# Side chains at a minibinder interface: an AraC/XylS-type target

The target is an HTH araC/xylS-type domain-containing protein from Bacillota.

Target sequence: MDWMQGMSNAIDFMEAYLLEPIDVDAIARQAGSSTFHFMRMFNMLTGFTVGEYIRNRRLTLAGSELALSDAKVIDVALKYGYETHESFTKAFRQFHGITPSAARKLSAPPKSIGKL

Starting minibinder: SLSSSELKQLKKEKKYLIGKYNKASMFKKLAKNRLKKLGDGDSPEAKGLKKMIKEINKLMKKVIKRYKKMMQ

Backbone model:
Amino acid sequence: MDWMQGMSNAIDFMEAYLLEPIDVDAIARQAGSSTFHFMRMFNMLTGFTVGEYIRNRRLTLAGSELALSDAKVIDVALKYGYETHESFTKAFRQFHGITPSAARKLSAPPKSIGKL
Amino acid sequence: SLSSSELKQLKKEKKYLIGKYNKASMFKKLAKNRLKKLGDGDSPEAKGLKKMIKEINKLMKKVIKRYKKMMQ
């Protein structure tokens, strides 16, 4: 039956707790699946690991926040789980193609991975 | 004729079936996109995606059949 319902439950859980530390065991429990089988099915279906998906969603939201608010780059970095401005800037630029500073001047988000 | 309670239950089931169809359709699109990116072949990943698509098609057919019966 219900790998589709389980996958939908797990995706909803990931989105609801997007800023929390990644807990793949908890996510797999939402799917009613072992962690191994869930991770394998998620990667097969989406092309992402769970960690990649969550990090990409965080960077998408960070880009929107910088472009559409007055939030400071360091505060956005800390909010989305980066310990340093430098690690955030590197990941952000790799993902968006521009720096966090450049993104805040755009008034629109630079790149997005929508929810599933 | 149907009671107010029975009409409310039918509306709930209709909404549930539409939602289930839409979620299945979304997973089918994801699986097809993944299969396209993998290219032609019989890798374990490609075989798994083809199996997922078959299961999704079976579910979508069941949902349509149940929806049509409910609306008769």
């Amino acid at each position: 039956m219900d790998w589709m319902q389980g996958m939908s439950n797990a995706i909803d859980f990931m989105e609801a707790y997007l800023l929390e530390p990644i807990d793949v065991d908890a996510i797999a429990r939402q799917a009613g699946s072992s962690t191994f089988h869930f991770m394998r099915m998620f990667n097969m279906l989406t092309g992402f690991t769970v960690g990649e998906y969550i990090r990409n969603r965080r960077l998408t939201l960070a880009g929107s926040e910088l472009a559409l608010s007055d939030a400071k780059v360091i505060d956005v970095a800390l909010k989305y789980g980066y310990e340093t401005h430098e690690s955030f800037t590197k990941a952000f630029r790799q993902f968006h193609g521009i720096t966090p500073s450049a993104a805040r001047k755009l008034s629109a988000p630079p790149k997005s991975i929508g929810k599933l | 004729s149907l009671s107010s309670s029975e009409l409310k239950q039918l509306k709930k089931e209709k909404k549930y079936l539409i939602g289930k169809y839409n979620k299945a359709s979304m997973f089918k699109k994801l699986a097809k996109n993944r299969l396209k990116k993998l290219g032609d072949g019989d890798s374990p990943e490609a075989k798994g995606l083809k199996k997922m698509i078959k299961e999704i098609n079976k579910l979508m057919k069941k949902v349509i059949k149940r929806y049509k019966k409910m609306m008769q």

All structures and binding effects described here are computed rather than measured, so they may be mistaken.

## The two binder helices

The first mutant changes binder Ala31 to Pro and ranks worse than the starting design, which remains the incumbent. Either residue, in helix 1, only grazes target Leu45. Nearby, binder Arg34 gains a hydrogen bond to the backbone of target Asn43 but loses its packing against target Leu45 and Thr46. Proline lacks the amide hydrogen that a helix uses, so local distortion is a plausible cause.

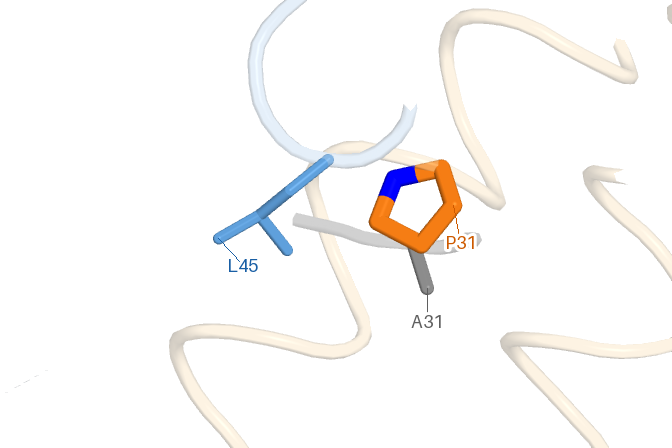
Binder Ala31 to Pro beside target Leu45, with the old side chain in gray, the new one in orange and the target in blue. Each close-up shows one of several predicted models, with close polar atoms joined by dashes; the text goes by what most predictions agree on, which may be fewer bonds.

Changing binder Met26 to Phe, Arg34 to Leu, Glu45 to Phe and Ile56 to Leu is expected to hurt greatly. No reliable bound structure emerges. In the incumbent, Met26 rests on target Leu116, Ile56 covers target Trp3 and Met4, and Arg34 hydrogen-bonds to the backbone of target Met44. A leucine side chain cannot make that bond, although the blame cannot be assigned to any one substitution.

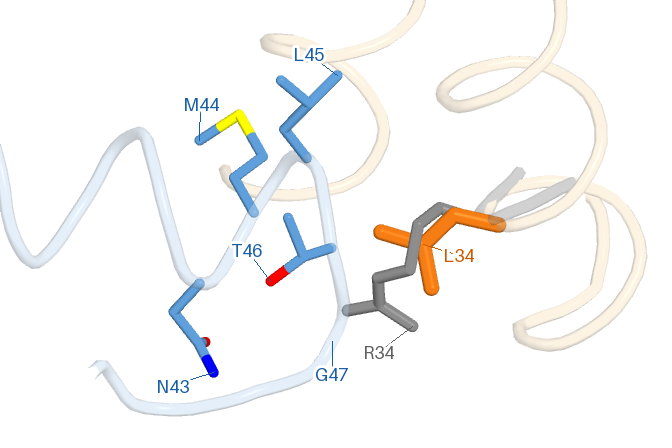
Binder Arg34 to Leu, laid onto the incumbent's pose beside target residues Asn43 to Gly47.

The next mutant changes binder Ser4 to Gly, Lys23 to Ile, Met26 to His and Leu59 to Lys. It ranks higher and becomes the incumbent. In helix 1, position 23 trades a hydrogen bond with target Ser8 for nonpolar contact with target Met4, His26 only brushes target Leu116, and position 4 has no stable partner before or after. In helix 2, Lys59 keeps leucine's contact with target Met4 and adds a salt bridge to target Asp2. Binder Ala24 and Phe27 also pick up target Met4 and Ile11, respectively. Both the packing and the charge pair may contribute, but their effects are not separated.

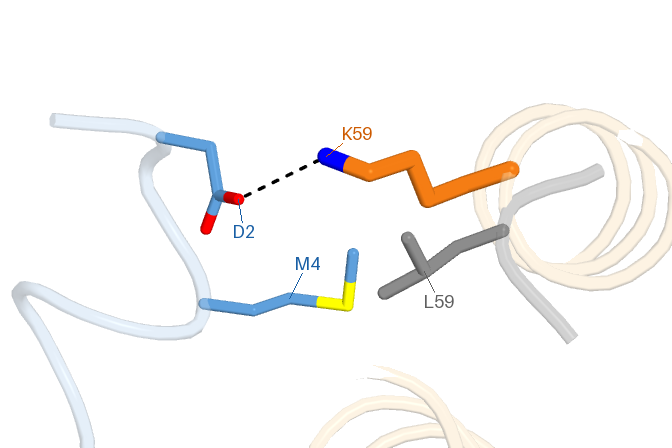
Binder Leu59 to Lys, with target Asp2 and Met4.

## Facing the target's N-terminal helix

With binder Ile23 to Ser, Phe27 to Val, Ala31 to Val and Ile56 to Met, the modelled interaction gets weaker. The Phe27 ring spans target Trp3, Met4, Met7, Ser8, Ile11 and Leu45, whereas valine reaches only Trp3, Met4 and Met7. Ser23 meets target Gln5 instead of Met4, while positions 31 and 56 keep their partners. Binder His26 takes up target Ser8 and Ile11, but binder Leu49 loses target Met44. Reduced hydrophobic coverage is a reasonable explanation for the group's result.

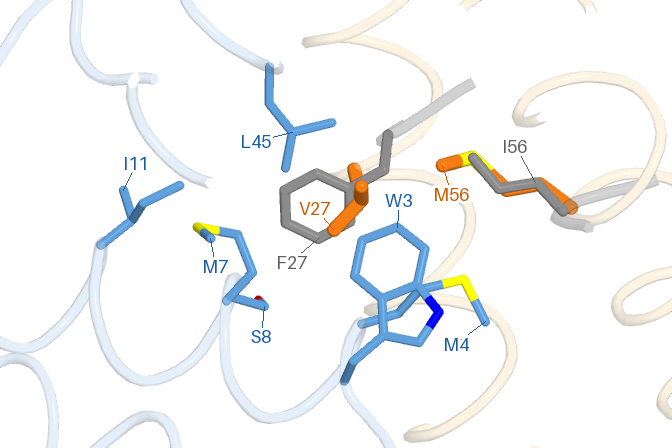
Binder Phe27 to Val and Ile56 to Met, with target Trp3, Met4, Met7, Ser8, Ile11 and Leu45.

Binder Ala24 to Gly underperforms in silico. The alanine methyl group in helix 1 lies against target Met4, and glycine leaves hardly any contact. Glycine also makes helices more flexible, so the cost may come from both packing and helix stability.

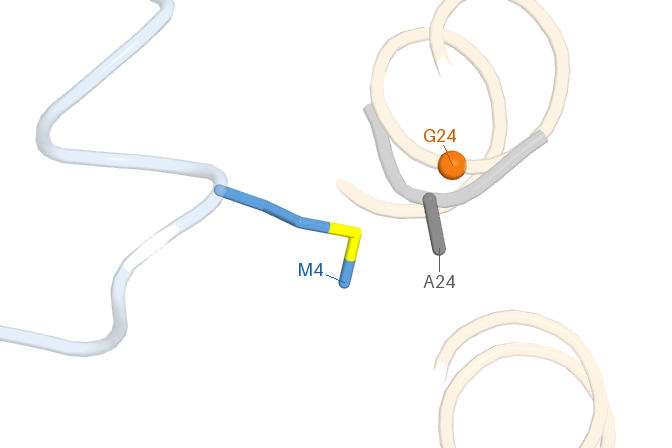
Binder Ala24 to Gly, next to target Met4.

## The hydrophobic patch and its rim

Shortening binder Glu45 to Asp is expected to help, and this mutant becomes the incumbent. The glutamate, in helix 2, has no consistent partner, while aspartate forms a salt bridge with target Arg40. Binder Arg34 also regains contact with target Thr46, which the previous incumbent lacks. Since the charge is unchanged, the benefit may lie in where the shorter side chain holds its carboxylate.

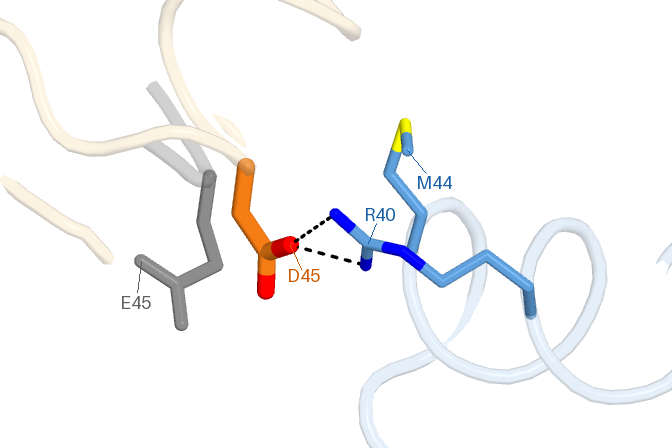
Binder Glu45 to Asp, with target Arg40 and Met44.

Binder Leu30 to Phe ranks lower. Leucine in helix 1 only skims target Leu45 and Leu116, whereas the ring settles against Leu116. The contacts do not explain the loss, and they show that a closer fit to one residue need not improve the whole design.

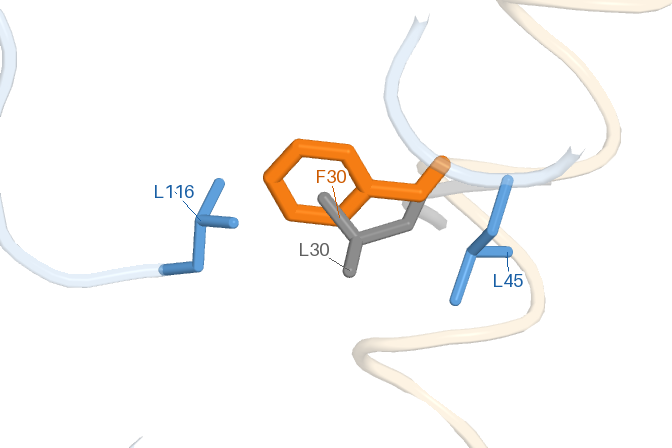
Binder Leu30 to Phe, with target Leu45 and Leu116.

On changing binder Met52 to Tyr, the modelled interaction weakens. Both side chains reach from helix 2 to target Trp3, Met41, Met44 and Leu45, so the partners alone give no reason. Flexible methionine may conform to this nonpolar cluster better than a rigid ring carrying a hydroxyl.

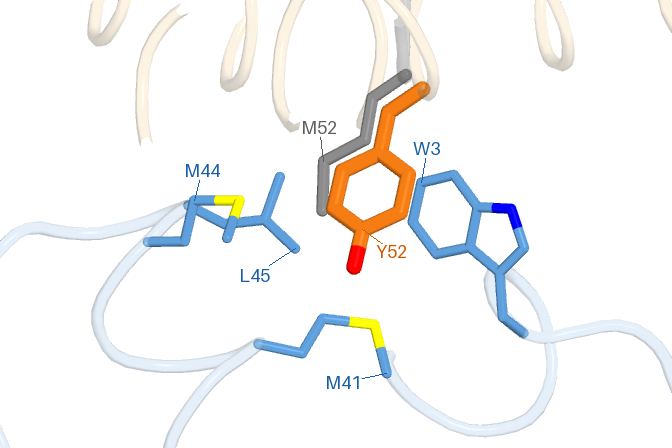
Binder Met52 to Tyr, among target Trp3, Met41, Met44 and Leu45.

Binder Ala24 to Ser ranks about level with the incumbent and is not carried forward. Serine preserves the contact with target Met4, although binder Met52 loses target Met44. Taken with the glycine mutant, this suggests that position 24 benefits from having a small side chain and tolerates a hydroxyl on it.

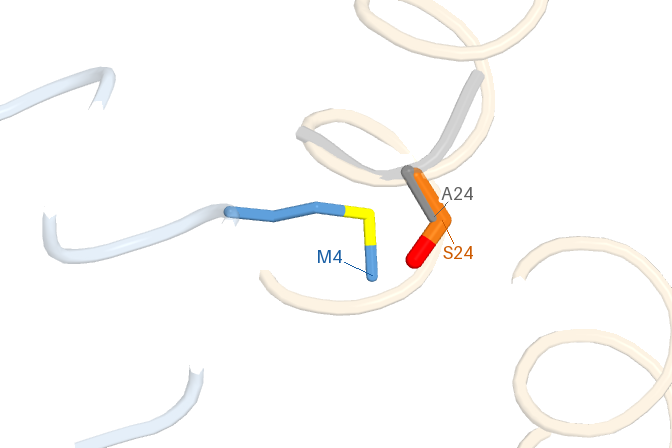
Binder Ala24 to Ser, next to target Met4.

The substitution of binder Arg34 to Tyr ranks far worse. Arginine extends from helix 1 along target Leu45, Thr46 and Gly47, where a helix gives way to a loop, and hydrogen-bonds to the backbone of target Met44. Tyrosine keeps Thr46 and Gly47 but loses Leu45 and the hydrogen bond. Elsewhere, binder Phe27 loses target Trp3 as binder Leu30 gains target Leu116. Backbone carbonyls are exposed at the C-terminal end of a helix, which probably makes a long, positively charged donor especially suitable here.

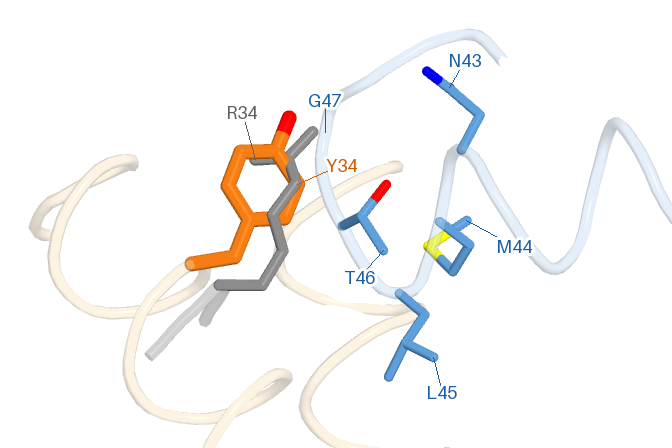
Binder Arg34 to Tyr, beside target residues Asn43 to Gly47.

## Around target Asp2, Trp3 and Met44

Binder Ile56 to Thr outperforms the incumbent in silico and replaces it. Threonine, also branched at its beta carbon but smaller and more polar, keeps the helix 2 contacts with target Trp3 and Met4. The new contacts appear on helix 1, where binder Lys20 hydrogen-bonds to target Gln5 and binder Ile23 reaches target Ser8. The smaller residue may let the binder seat itself a little differently.

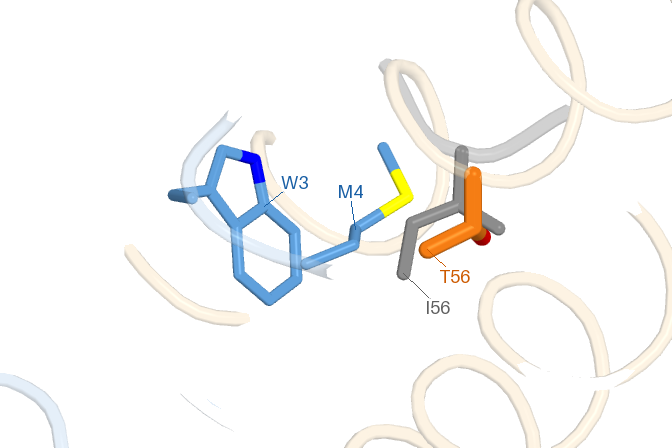
Binder Ile56 to Thr, with target Trp3 and Met4.

A mutant combining binder Arg34 to Lys, Asp45 to Lys, Leu49 to Phe and Lys59 to Arg ranks much lower. Its position on the target is uncertain, so only the old contacts can guide us. In the incumbent, Asp45 now lies against target Met44, as does Leu49, and its salt bridge to target Arg40 is no longer evident. Charge reversal and added bulk could disturb this area, and lysine at 34 may not reproduce arginine's backbone bond despite sharing its charge.

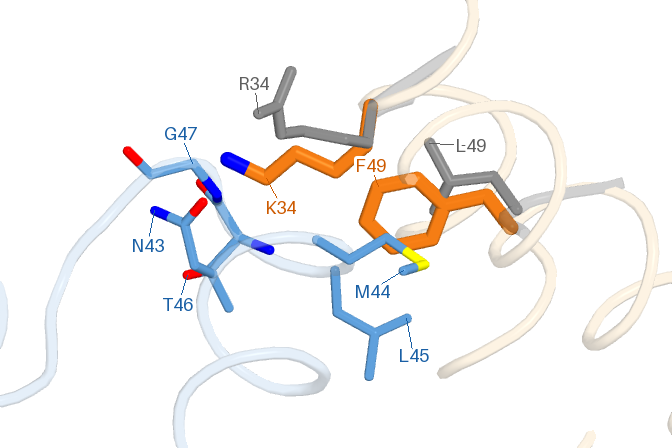
Binder Arg34 to Lys and Leu49 to Phe, laid onto the incumbent's pose near target residues Asn43 to Gly47.

Together, binder Phe27 to Leu, Leu30 to Phe, Arg34 to Tyr and Asp45 to Trp are expected to hurt severely. The prediction yields no dependable complex. The substitutions at 30 and 34 are each unfavorable alone in an earlier incumbent, so this result says little about the separate cost of removing the Phe27 ring or placing tryptophan by target Met44.

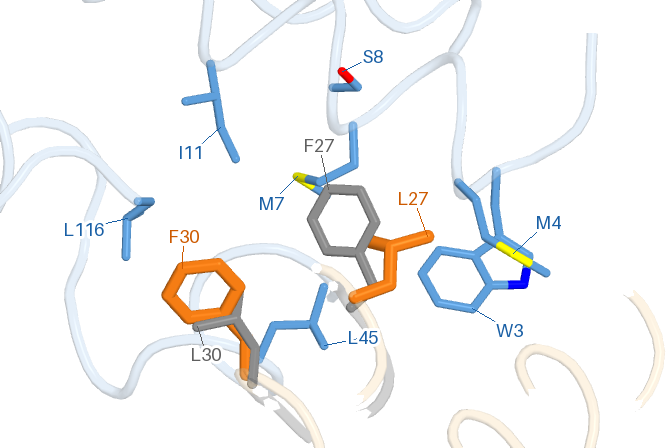
Binder Phe27 to Leu and Leu30 to Phe, overlaid on the incumbent's pose with target residues including Trp3, Met4, Met7, Leu45 and Leu116.

Binder Lys59 to Phe makes the modelled interaction weaker. The ring still contacts target Met4 but cannot pair with target Asp2, which forms a salt bridge with binder Lys20 instead. That replacement apparently does not compensate. Lysine seems to suit position 59 because it offers a hydrocarbon stem to the methionine and a charged tip to the aspartate.

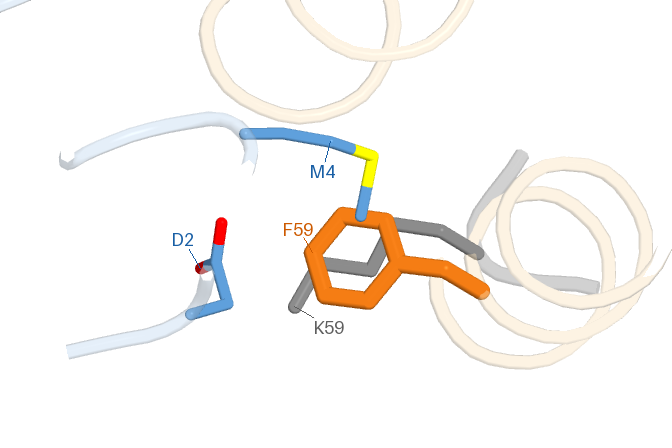
Binder Lys59 to Phe, with target Asp2 and Met4.

## Binder position 31 and the surrounding face

Changing binder Ala31 to Glu, Asp45 to Gln, Met52 to Gln and Lys59 to Phe gives a mutant that ranks far lower. It cannot be placed reliably on the target. It introduces a charge near target Leu45, puts a polar amide where methionine meets the nonpolar cluster, and removes the lysine that pairs with target Asp2. Any of these could contribute.

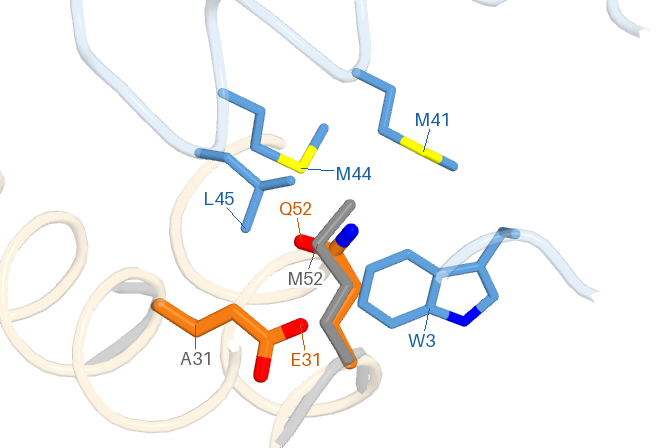
Binder Met52 to Gln and Ala31 to Glu, laid onto the incumbent's pose with target Trp3, Met41, Met44 and Leu45.

On its own, binder Ala31 to Val ranks worse. Alanine lightly touches target Leu45, and valine adds only a glancing contact with target Trp3, so the contacts offer little explanation. Valine and proline are both larger than alanine and poorer helix formers, which may be why neither serves as well here.

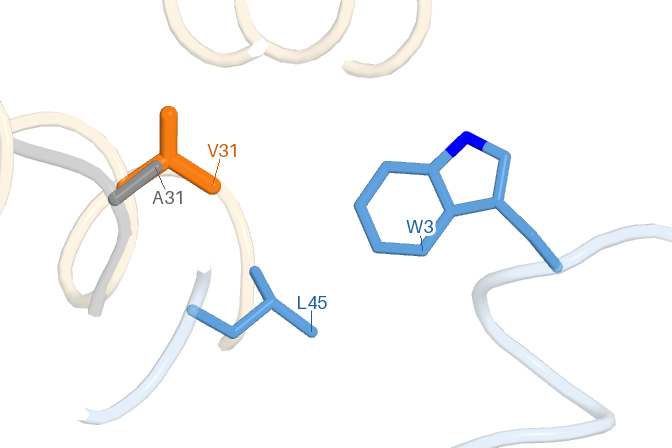
Binder Ala31 to Val, with target Trp3 and Leu45.

The combination of binder Lys20 to Met, Ala31 to Glu, Asp45 to Asn and Leu49 to Met underperforms by a wide margin in silico. Its bound arrangement is unresolved. Methionine at 20 cannot donate lysine's hydrogen bond to target Gln5, and the changes at 45 and 49 alter neighbors of target Met44. Glu31 again appears in a poorly ranked mutant, but its own effect is not isolated.

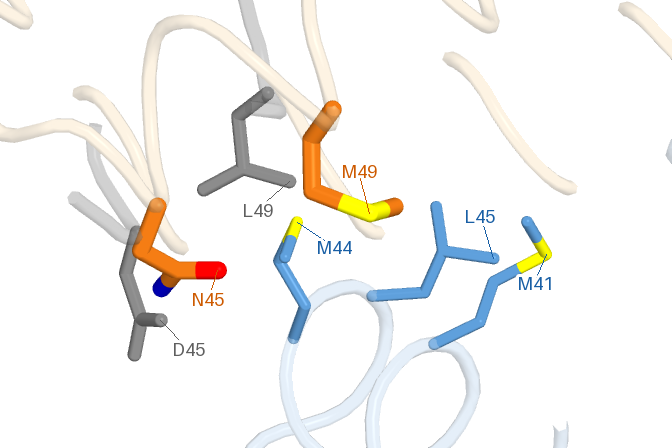
Binder Asp45 to Asn and Leu49 to Met, overlaid on the incumbent's pose with target Met41, Met44 and Leu45.

With binder Ile23 to Glu, Ala24 to Thr, Leu30 to Glu and Arg34 to His, the design ranks far worse. No trustworthy complex is predicted. In the incumbent, Ile23 lies against target Met4 and Ser8, while Ala24 and Leu30 make only marginal contact. The new carboxylates would face largely nonpolar surface, and histidine may be too short to reach the backbone of target Met44.

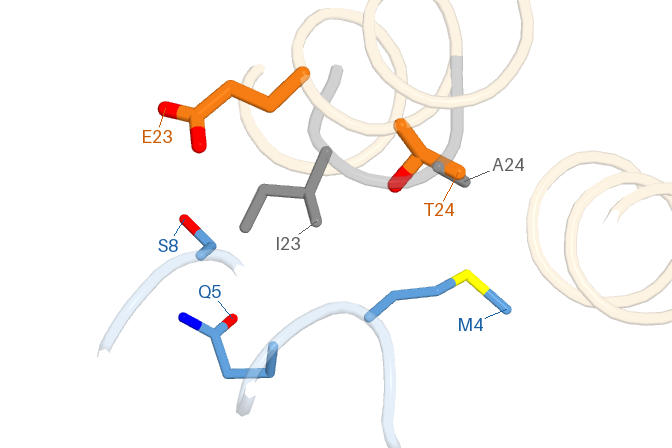
Binder Ile23 to Glu and Ala24 to Thr, laid onto the incumbent's pose with target Met4, Gln5 and Ser8.

## The interface as a whole

The best design carries Ser4 to Gly, Lys23 to Ile, Met26 to His, Glu45 to Asp, Ile56 to Thr and Leu59 to Lys. It ranks far better than the start, and its interface is predicted with confidence.

Best design: SLSGSELKQLKKEKKYLIGKYNIASHFKKLAKNRLKKLGDGDSPDAKGLKKMIKETNKKMKKVIKRYKKMMQ

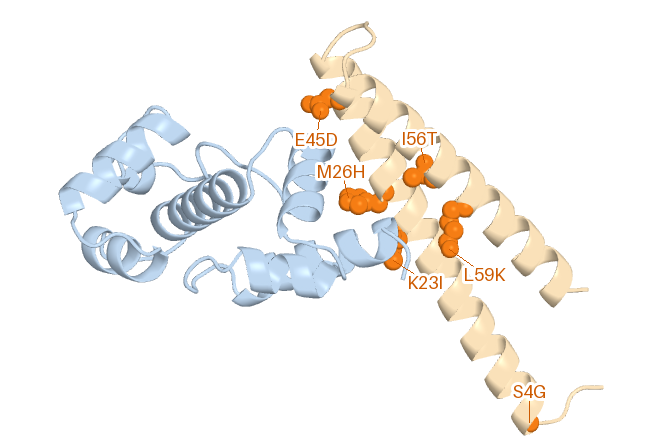
The whole final complex, with the target in pale blue, the binder in pale orange and the side chains that differ from the start as orange spheres.

The predictions favor a binder that covers the nonpolar surface formed by target Trp3, Met4, Met7, Ile11, Met41, Met44 and Leu45. Binder Phe27 supplies a broad ring and Met52 a flexible hydrophobic chain, flanked by Ile23 and Leu49, although among these only Met52 is tested alone. At binder position 56, threonine is preferred to the larger isoleucine.

Around that patch, the predictions favor well-placed polar groups. The clearest cases are arginine at binder position 34, bonded to the backbone of target Met44, and lysine at 59, paired with target Asp2. Aspartate is preferred to glutamate at binder position 45, though its salt bridge does not persist. Binder Lys20 and Glu55 add hydrogen bonds to target Gln5 and Trp3, respectively.

The predictions also favor small side chains at two binder sites: alanine or serine at 24, and alanine at 31. They argue against glycine at 24, proline or valine at 31, and the aromatic replacements tried at 30, 34, 52 and 59. Above all they favor keeping Arg34, since every mutant that replaces it ranks far lower.